# An antibody Fv against a P-II nitrogen regulator

The target was a P-II family nitrogen regulator from Bradyrhizobium.

Target sequence: MTKYHLKKRIDIVVEAPLTRTLANQLDAANVPGYSVLPILEGRGMINAWTSEGQVSNSANMVAMFCVVDPAQVDAVIEAVLGVIRDRIGFVTIADVLVVRPERF

Starting Fv, with each chain numbered sequentially: VH: QVQLVQSGAEVKKPGSSVKVSCKASGGTFSNYYYSWVRQAPGQGLEWMGGILPILGNINYAQKFQGRVTITADESTSTAYMELSSLRSEDTAVYYCARDLEALFYGVMAVWGKGTTVTVSS VL: QSVLTQPPSVSAAPGQKVTISCSGSSSNDVGFLASWYQQLPGTAPKLLIYDSNKRPSGIPDRFSGSKSGTSATLGITGLQTGDEADYYCGTPDFSDGYSYVFGGGTKLTVL

Here is the predicted structure of the unmutated complex.
């Protein structure tokens, strides 16, 4: 019988040069794993950004996500906000059901 | 295993430009960060700049801002560094290096063998 | 801009242990992560340590790294004559966009 288990999915949008720093902070927060995806285009409330030769030194963003136990959320968010601070970027939290929770 | 194959040695006159190439073979190109690092005779390593081709992110060390141009050609899996207004102080070995992990910066794991550029009158 | 200071040289006998320091002064607002590079005479640099304490595949465990604050240390045990090289630390700098900084390098002599 397949069981579904409640977890939290945390999605993080961050400036591309900060991916290694964020990954190391997630590891320090005992996150079991994360994924990194390129963002080729996006549009924020104030700015649009693209991969097409933006003038800004920090023009392009990446997305990172992890799936954690609900009890870990506060520690992970604290680590993420320590990297982002007042830079562009954001984090979202969603409830998810996982299959095979032993692998998280 | 990716290998970085750099263009051959060059002898240049002061005031001219040089463009060094770095071809990535045996792996993917566009989703890794490529750095350019130079080393003058008897001196240490000096980071010049780099590029992440899939995002179009280009970064330059402040010292070289305005003289260096870094580009990439995804169709040939080749990164380029062009240094203009050459002086005798630009005589060095120029290395390209690729980051350890896709979409990550700051760890130069794969190095080309270097391109010697000599600037003399 | 970050500055990384290394001793110009260190020496030790074969079989001994040596450490090489890398002292930073940081103006950026992100955590310190150091890499270590070995450059044998006449060759390109080679990555030894990343993220302050991790070894890439193929690097023997007699090479180790650690950090404290904005300082990093490379440790080499069981010194061999083939370890005679220049060693550089390096770290990203985010204070004004992305840049990268190398230490001045340390020449290791094995006597």
């Amino acid at each position: 019988m397949t069981k579904y288990h409640l977890k939290k999915r945390i999605d993080i949008v961050v400036e591309a040069p900060l991916t290694r720093t964020l990954a190391n902070q997630l590891d320090a927060a005992n996150v079991p794993g994360y994924s990194v995806l390129p963002i080729l285009e996006g549009r924020g409330m104030i700015n649009a950004w693209t991969s097409e030769g933006q003038v800004s030194n920090s023009a392009n963003m990446v997305a990172m996500f992890c799936v954690v136990d609900p009890a870990q959320v506060d520690a992970v968010i604290e680590a993420v906000l320590g990297v982002i601070r007042d830079r562009i970027g954001f984090v979202t939290i969603a409830d998810v059901l996982v299959v095979r929770p032993e692998r998280f | 295993q990716v290998q970085l194959v750099q263009s051959g040695a060059e002898v240049k006159k002061p005031g001219s430009s040089v463009k060094v190439s770095c071809k990535a073979s045996g792996g993917t190109f566009s989703n890794y960060y490529y750095s350019w690092v130079r080393q003058a005779p008897g001196q240490g390593l000096e980071w010049m700049g780099g590029i992440l081709p899939i995002l179009g992110n280009i970064n330059y060390a402040q010292k070289f801002q305005g003289r260096v141009t870094i580009t990439a050609d995804e169709s040939t899996s080749t990164a380029y560094m062009e240094l203009s207004s050459l002086r005798s102080e630009d005589t060095a070995v120029y290395y390209c290096a690729r980051d350890l992990e896709a979409l990550f910066y700051g760890v130069m794991a794969v190095w080309g063998k270097g391109t010697t550029v000599t600037v003399s009158s | 801009q970050s500055v990384l200071t290394q001793p110009p040289s260190v020496s030790a006998a074969p079989g001994q242990k040596v450490t090489i320091s890398c002292s930073g002064s940081s103006s950026n607002d992100v955590g310190f992560l150091a890499s270590w590079y070995q450059q044998l005479p006449g060759t390109a640099p080679k990555l030894l340590i990343y993220d302050s304490n991790k070894r890439p595949s193929g690097i023997p465990d007699r090479f180790s790294g650690s950090k404290s604050g904005t300082s990093a240390t490379l440790g080499i045990t069981g010194l061999q004559t083939g370890d005679e090289a220049d060693y550089y630390c390096g770290t990203p700098d985010f204070s004004d966009g992305y840049s990268y900084v190398f230490g001045g390098g340390t020449k290791l002599t094995v006597l």

All structures and effects described here came from computation, and none was measured experimentally.

## 1. Heavy V107E/light L33Y

Heavy V107, in CDR-H3, lay against target R20, while light L33, in CDR-L1, contacted target R20 and N24. Predicted affinity decreased sharply, and the starting design remained the parent sequence. The candidate could not be placed reliably. Although glutamate can pair with arginine, a partly buried charge or a bulky tyrosine may have fitted poorly beside this target helix.

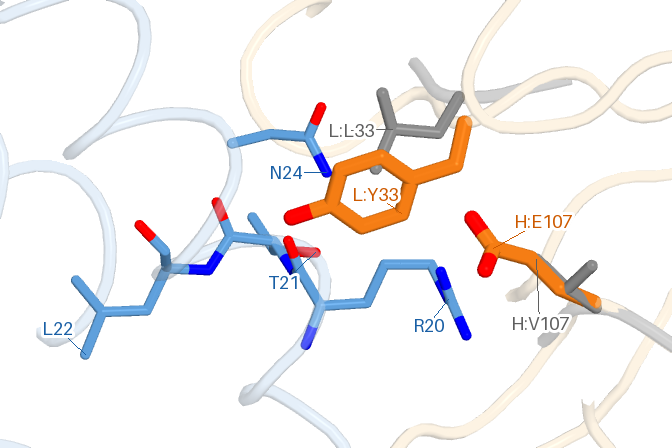
Light L33Y/heavy V107E, overlaid on the parent pose near target R20, T21, L22 and N24, with old side chains gray, new ones orange and target residues blue. The close-ups each come from a single predicted structure, whose polar contacts are dashed; the text follows the consensus of the predictions, so the two can differ.

## 2. Heavy N31L/N57D

Heavy N31, in CDR-H1, had no persistent target contact; heavy N57, in CDR-H2, rested against target N60 and hydrogen-bonded to it. The pair was predicted to be beneficial and was carried into a new parent sequence. Heavy L31 made no lasting contact either, and D57 stayed against target N60 without the hydrogen bond. These contacts did not explain the gain.

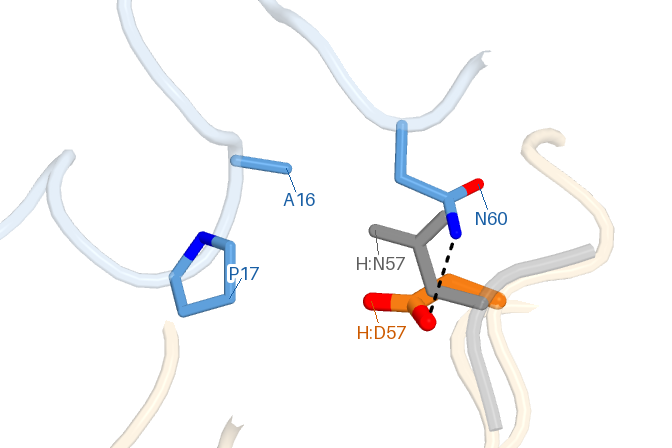
Heavy N57D with target A16, P17 and N60.

## 3. Heavy I54T/light D51F

Heavy I54 touched target P38. Light D51, in CDR-L2, formed a salt bridge with target R20 and a hydrogen bond with N24. By the model, this candidate was far less likely to bind than the parent sequence. No dependable pose emerged. Phenylalanine could supply neither polar interaction, a plausible cause, although threonine also reduced the nonpolar surface available to target P38.

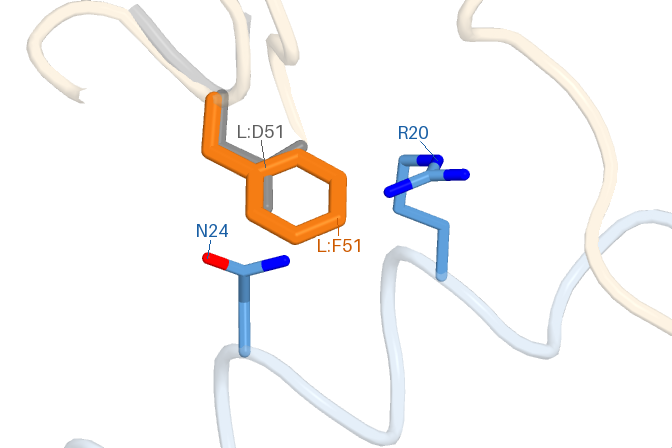
Light D51F, overlaid on the parent pose beside target R20 and N24.

## 4. Heavy F104E/light G31N

Heavy F104, in CDR-H3, lay between target helix residues T19, R20 and A23 and nearby Y34 and V36. Light G31 only grazed target T21 and Q25. The substitutions were expected to hurt severely and were dropped. The binding geometry was unresolved, but a carboxylate probably made a poor replacement for a ring in a largely nonpolar site.

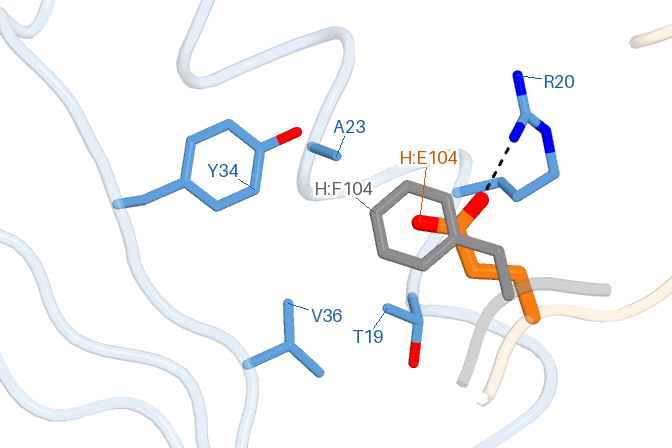
Heavy F104E among target T19, R20, A23, Y34 and V36.

## 5. Heavy F104I/V107I

Both substitutions kept hydrophobic character, at the broadly engaged heavy F104 and at heavy V107 beside target R20. They were predicted to be strongly deleterious, leaving the parent sequence in place. The model settled on no clear arrangement. Hydrophobicity alone seemed insufficient: branched isoleucine may have failed to mimic the flat ring, or crowded position 107.

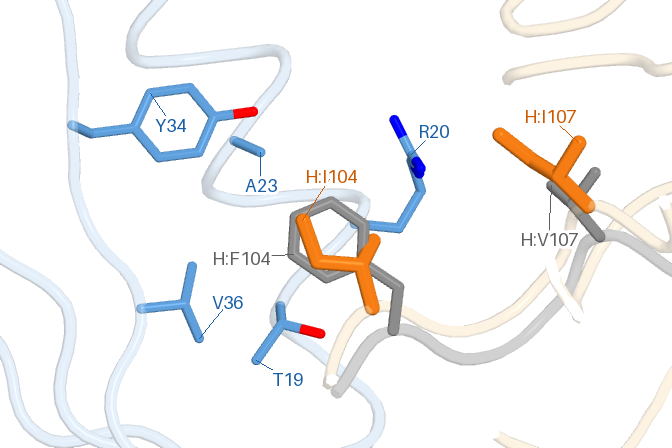
Heavy F104I/V107I with target T19, R20, A23, Y34 and V36.

## 6. Heavy D99R/light N28H

Heavy D99, in CDR-H3, formed a salt bridge with target R20, and light N28 brushed target R85. A large decrease in predicted affinity ruled the candidate out. Its placement was uncertain. The charge reversal would have set one arginine against another, making repulsion a likely contributor, though the histidine was not tested separately.

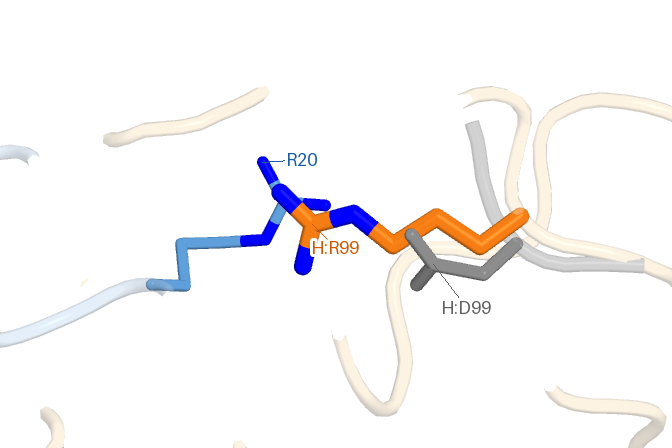
Heavy D99R, overlaid on the parent pose beside target R20.

## 7. Heavy G56A/light L33M

Heavy G56 made glancing contact with target N60, and light L33 lay against target R20 and N24. The pair was predicted to be neutral and was not adopted. Heavy A56 skimmed target S51 and N60. Light M33 kept the contact with N24 but not R20, while light D29 gained a backbone hydrogen bond to target R85. These small gains and losses may have cancelled.

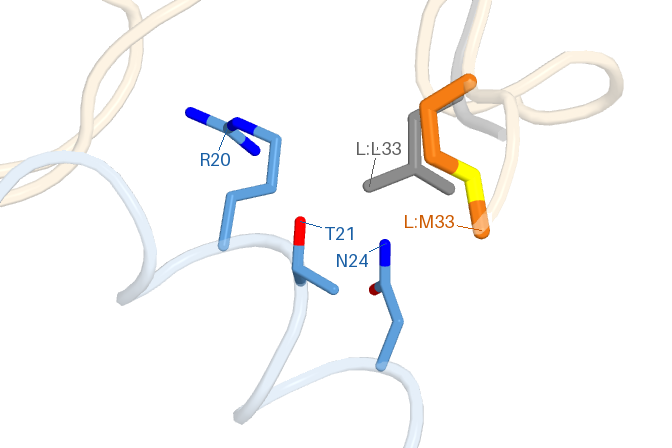
Light L33M with target R20, T21 and N24.

## 8. Heavy D57N/L103F

Heavy D57, beside target N60, reverted to asparagine. Heavy L103 had covered target strand residues V36, L37 and P38, with a backbone hydrogen bond to T19. The candidate was much less likely to bind, by the model, and was set aside without a reliable pose. Because the starting design had accommodated asparagine, the larger ring at heavy 103 was the likelier obstacle.

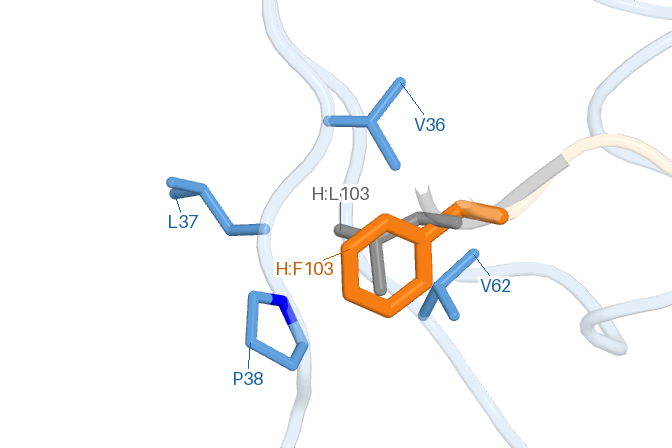
Heavy L103F with target V36, L37, P38 and V62.

## 9. Light V30A/Y98T

Light V30 contacted target R85, and light Y98, in CDR-L3, rested on target P17. Shortening both was expected to hurt greatly, so the parent sequence stood. No convincing complex was obtained. Aromatic rings pack well against proline, and losing that pairing, the valine's contact, or both could account for the result.

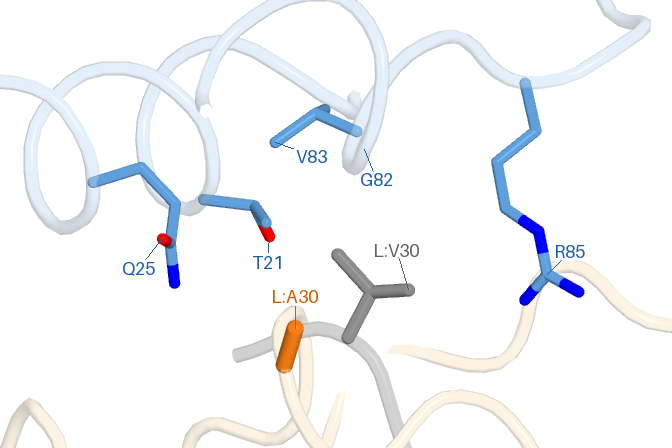
Light V30A with target T21, Q25, G82, V83 and R85.

## 10. Heavy F104G/light F94L

Heavy F104 had bridged the target helix and V36, while light F94, in CDR-L3, covered target P17 and L18. Predicted affinity decreased, and neither substitution was kept. Heavy G104 only grazed target R20, and light L94 reached P17 alone. Heavy L103 lost its backbone hydrogen bond to target T19, although light K54 gained a hydrogen bond to target N24. Reduced nonpolar coverage probably outweighed that addition.

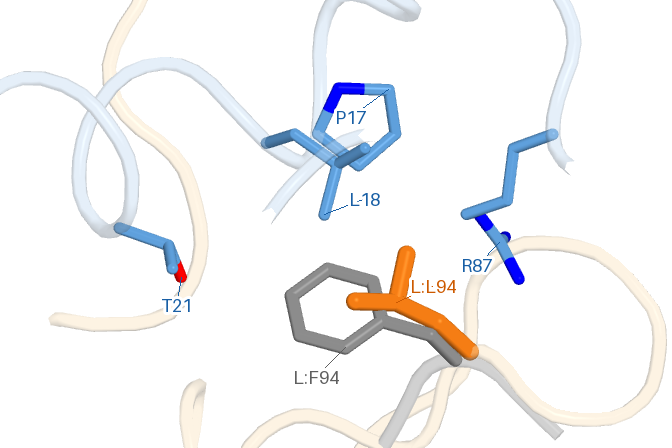
Light F94L with target P17, L18, T21 and R87.

## 11. Heavy G56D/F104V

Aspartate replaced heavy G56 at the fringe of target N60, and valine replaced the heavy F104 ring beside target A23 and V36. The combination was predicted to be highly deleterious and was discarded. It yielded no trustworthy pose. Since glycine at heavy 104 had fared less badly, lost volume was probably not the whole explanation; branching near the backbone or the added charge may have mattered.

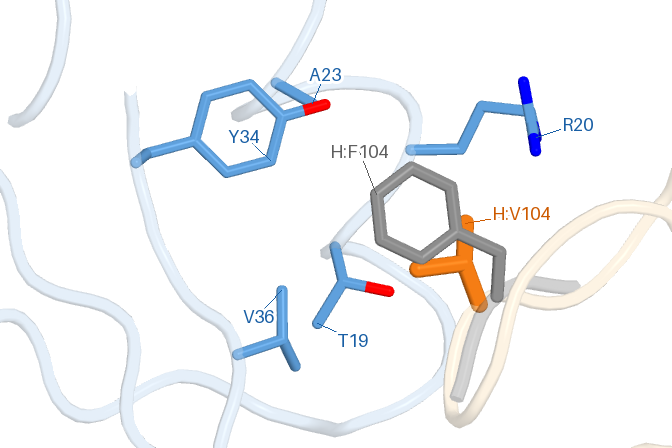
Heavy F104V with target T19, R20, A23, Y34 and V36.

## 12. Heavy L55S/light F94H

Heavy L55, in CDR-H2, lay on target P38, and light F94 on target P17 and L18. The model made binding far less likely than for the parent sequence, which was retained. The candidate's orientation remained undefined. Both substitutions put smaller, more polar groups against nonpolar surfaces, which probably weakened the packing.

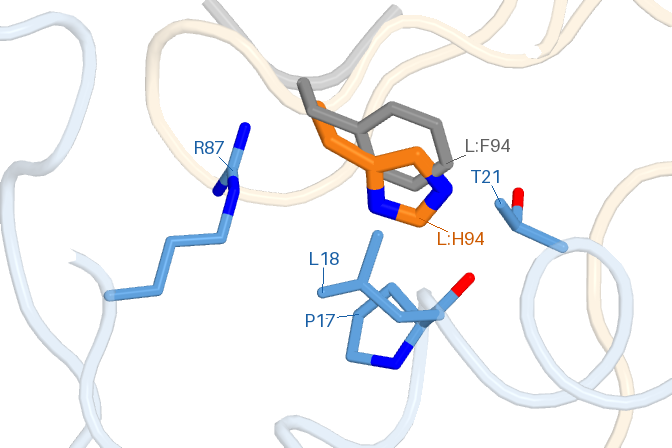
Light F94H, overlaid on the parent pose near target P17, L18, T21 and R87.

## 13. Light G31T/D51H

Light G31 had only marginal contact with target T21 and Q25, whereas light D51 made polar bonds to target R20 and N24. Predicted affinity fell steeply, and the pair was rejected. No reliable geometry was found. Histidine can hydrogen-bond but lacks a negative charge, so this result and that of candidate 3 both suggested a need for the carboxylate.

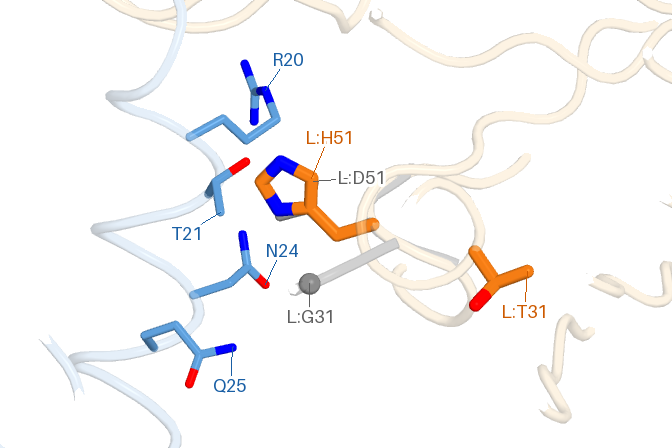
Light D51H/G31T, overlaid on the parent pose near target R20, T21, N24 and Q25.

## 14. Heavy D57S/F104V

Serine replaced heavy D57 beside target N60, and valine again replaced heavy F104 in the site around target A23 and V36. This pairing was expected to hurt badly and was not carried forward. Its pose was also unresolved. Similar outcomes with different partners cast suspicion on the valine, without isolating its effect.

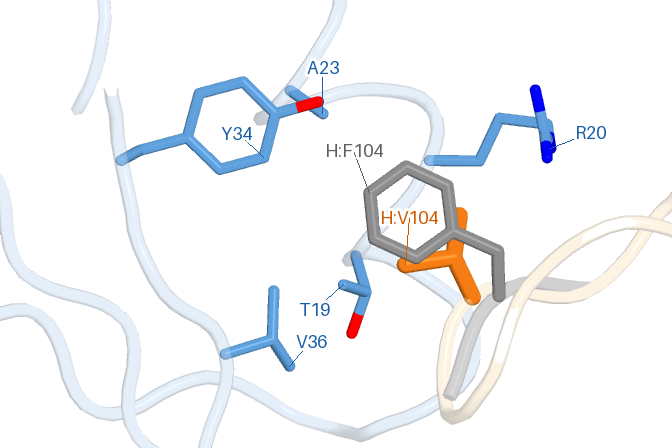
Heavy F104V with target T19, R20, A23, Y34 and V36.

## 15. Light F94Y/Y98R

Light F94 and Y98 both contacted target P17, with F94 also reaching L18. The substitutions were predicted to be severely deleterious, and the parent sequence was kept. The model could not position the candidate with confidence. A hydroxyl at light 94 and a positive charge at 98 may each have suited this nonpolar end of the target helix poorly.

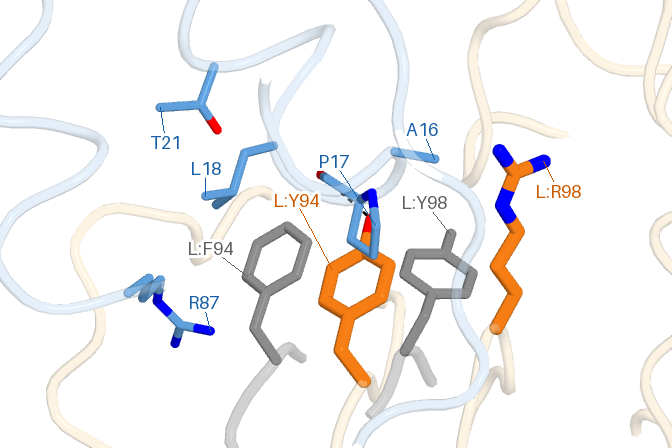
Light F94Y/Y98R with target A16, P17, L18, T21 and R87.

## 16. Heavy F104Q/light D29S

Heavy F104 had spanned the site from target T19 to V36, and light D29 formed a salt bridge with target R85. The candidate was less likely to bind, by the model, and was passed over. Heavy Q104 contacted only target R20, light S29 had no lasting partner, and the pose shifted.

Heavy L55 gained contact with target V62 and a backbone hydrogen bond to N60, while heavy A102 gained one to target R20. However, heavy D99 lost its salt bridge, and heavy L103 lost its hold on target T19 and P38. The ring may therefore have helped position the whole CDR-H3 loop.

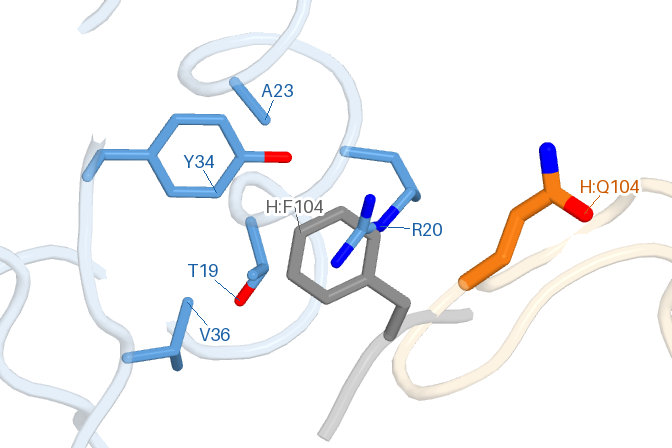
Heavy F104Q with target T19, R20, A23, Y34 and V36.

## 17. Heavy D57T/light D29S

Heavy D57 had rested against target N60, and light D29 had paired with target R85. Predicted affinity decreased markedly, so the parent sequence stayed. Heavy T57 and the backbone of heavy L55 both hydrogen-bonded to target N60, while light S29 again lacked a steady contact. Losing the salt bridge and both negative charges may have contributed, but the contacts did not explain so large a decline.

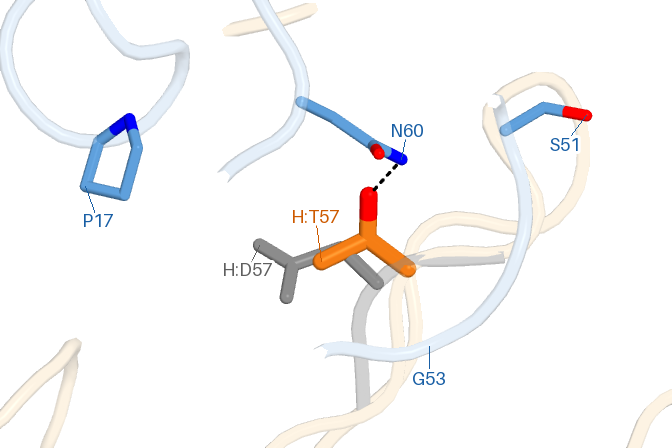
Heavy D57T with target P17, S51, G53 and N60.

## 18. Light G31L/P92D

Light G31 had skimmed target T21 and Q25, and light P92, in CDR-L3, had no persistent target contact. The pair was expected to help, and it was adopted. Light L31 nestled against target T21, Q25 and V83, while light D92 made no steady contact. The light D29 salt bridge to target R85 disappeared, suggesting that it was dispensable here. Leucine probably filled an underused patch between target helices, although an indirect effect of D92 could not be excluded.

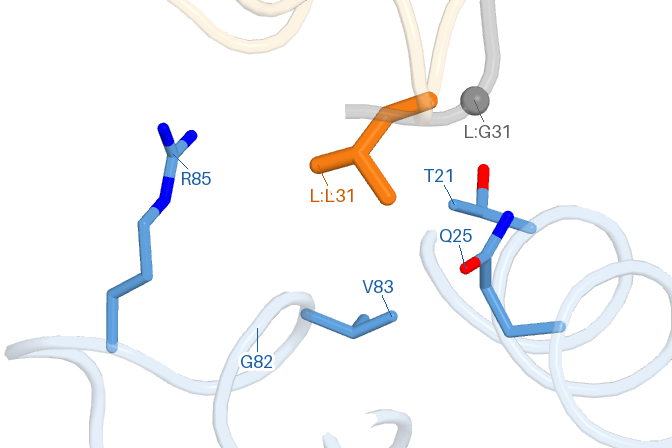
Light G31L with target T21, Q25, G82, V83 and R85.

## The resulting design

Candidate 18 was the best overall, combining heavy N31L/N57D with light G31L/P92D. Its predicted affinity was far higher than that of the starting design, and its interface was modelled with moderate confidence. In that model, heavy D57 hydrogen-bonded to target N60, as did the backbone of light V30 to target Q25.

Final sequence: VH: QVQLVQSGAEVKKPGSSVKVSCKASGGTFSLYYYSWVRQAPGQGLEWMGGILPILGDINYAQKFQGRVTITADESTSTAYMELSSLRSEDTAVYYCARDLEALFYGVMAVWGKGTTVTVSS VL: QSVLTQPPSVSAAPGQKVTISCSGSSSNDVLFLASWYQQLPGTAPKLLIYDSNKRPSGIPDRFSGSKSGTSATLGITGLQTGDEADYYCGTDDFSDGYSYVFGGGTKLTVL

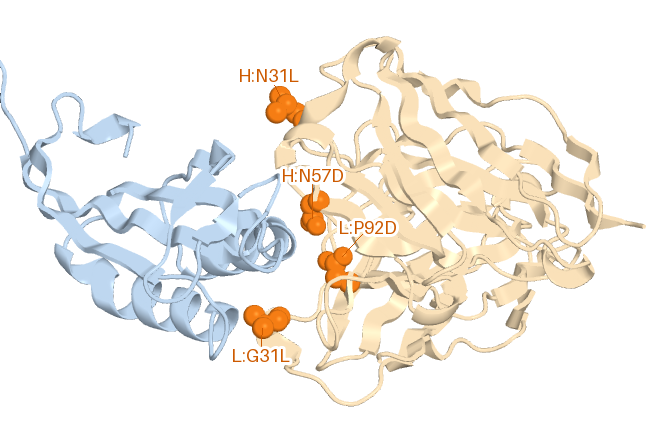
The final complex, with the target pale blue, the binder pale orange and side chains that differ from the start as orange spheres.

## What the predictions favored

Because substitutions came in pairs, preferences at single positions remained inferences. The interface centered on target R20, where the predictions favored acidic partners at heavy D99, heavy E101 and light D51, the last also bonding to target N24. Heavy V107 and light L33 supplied aliphatic packing alongside.

Around this polar center, the models favored nonpolar side chains of particular shapes: phenylalanine at heavy 104 against target T19, R20, A23 and V36, and leucines at heavy 103 and 55 over the strand around target P38. Aromatic rings at heavy Y105, light F94 and light Y98 covered target P17. Leucine at light 31, reaching target T21, Q25 and V83, and aspartate at heavy 57, beside target N60, each accompanied a predicted gain.

The predictions argued against removing or reversing the negative charges near target R20, replacing heavy F104, and shrinking or adding polarity to the side chains over target P17 and P38. Extra hydrogen bonds at the periphery did not make up for such losses where they appeared.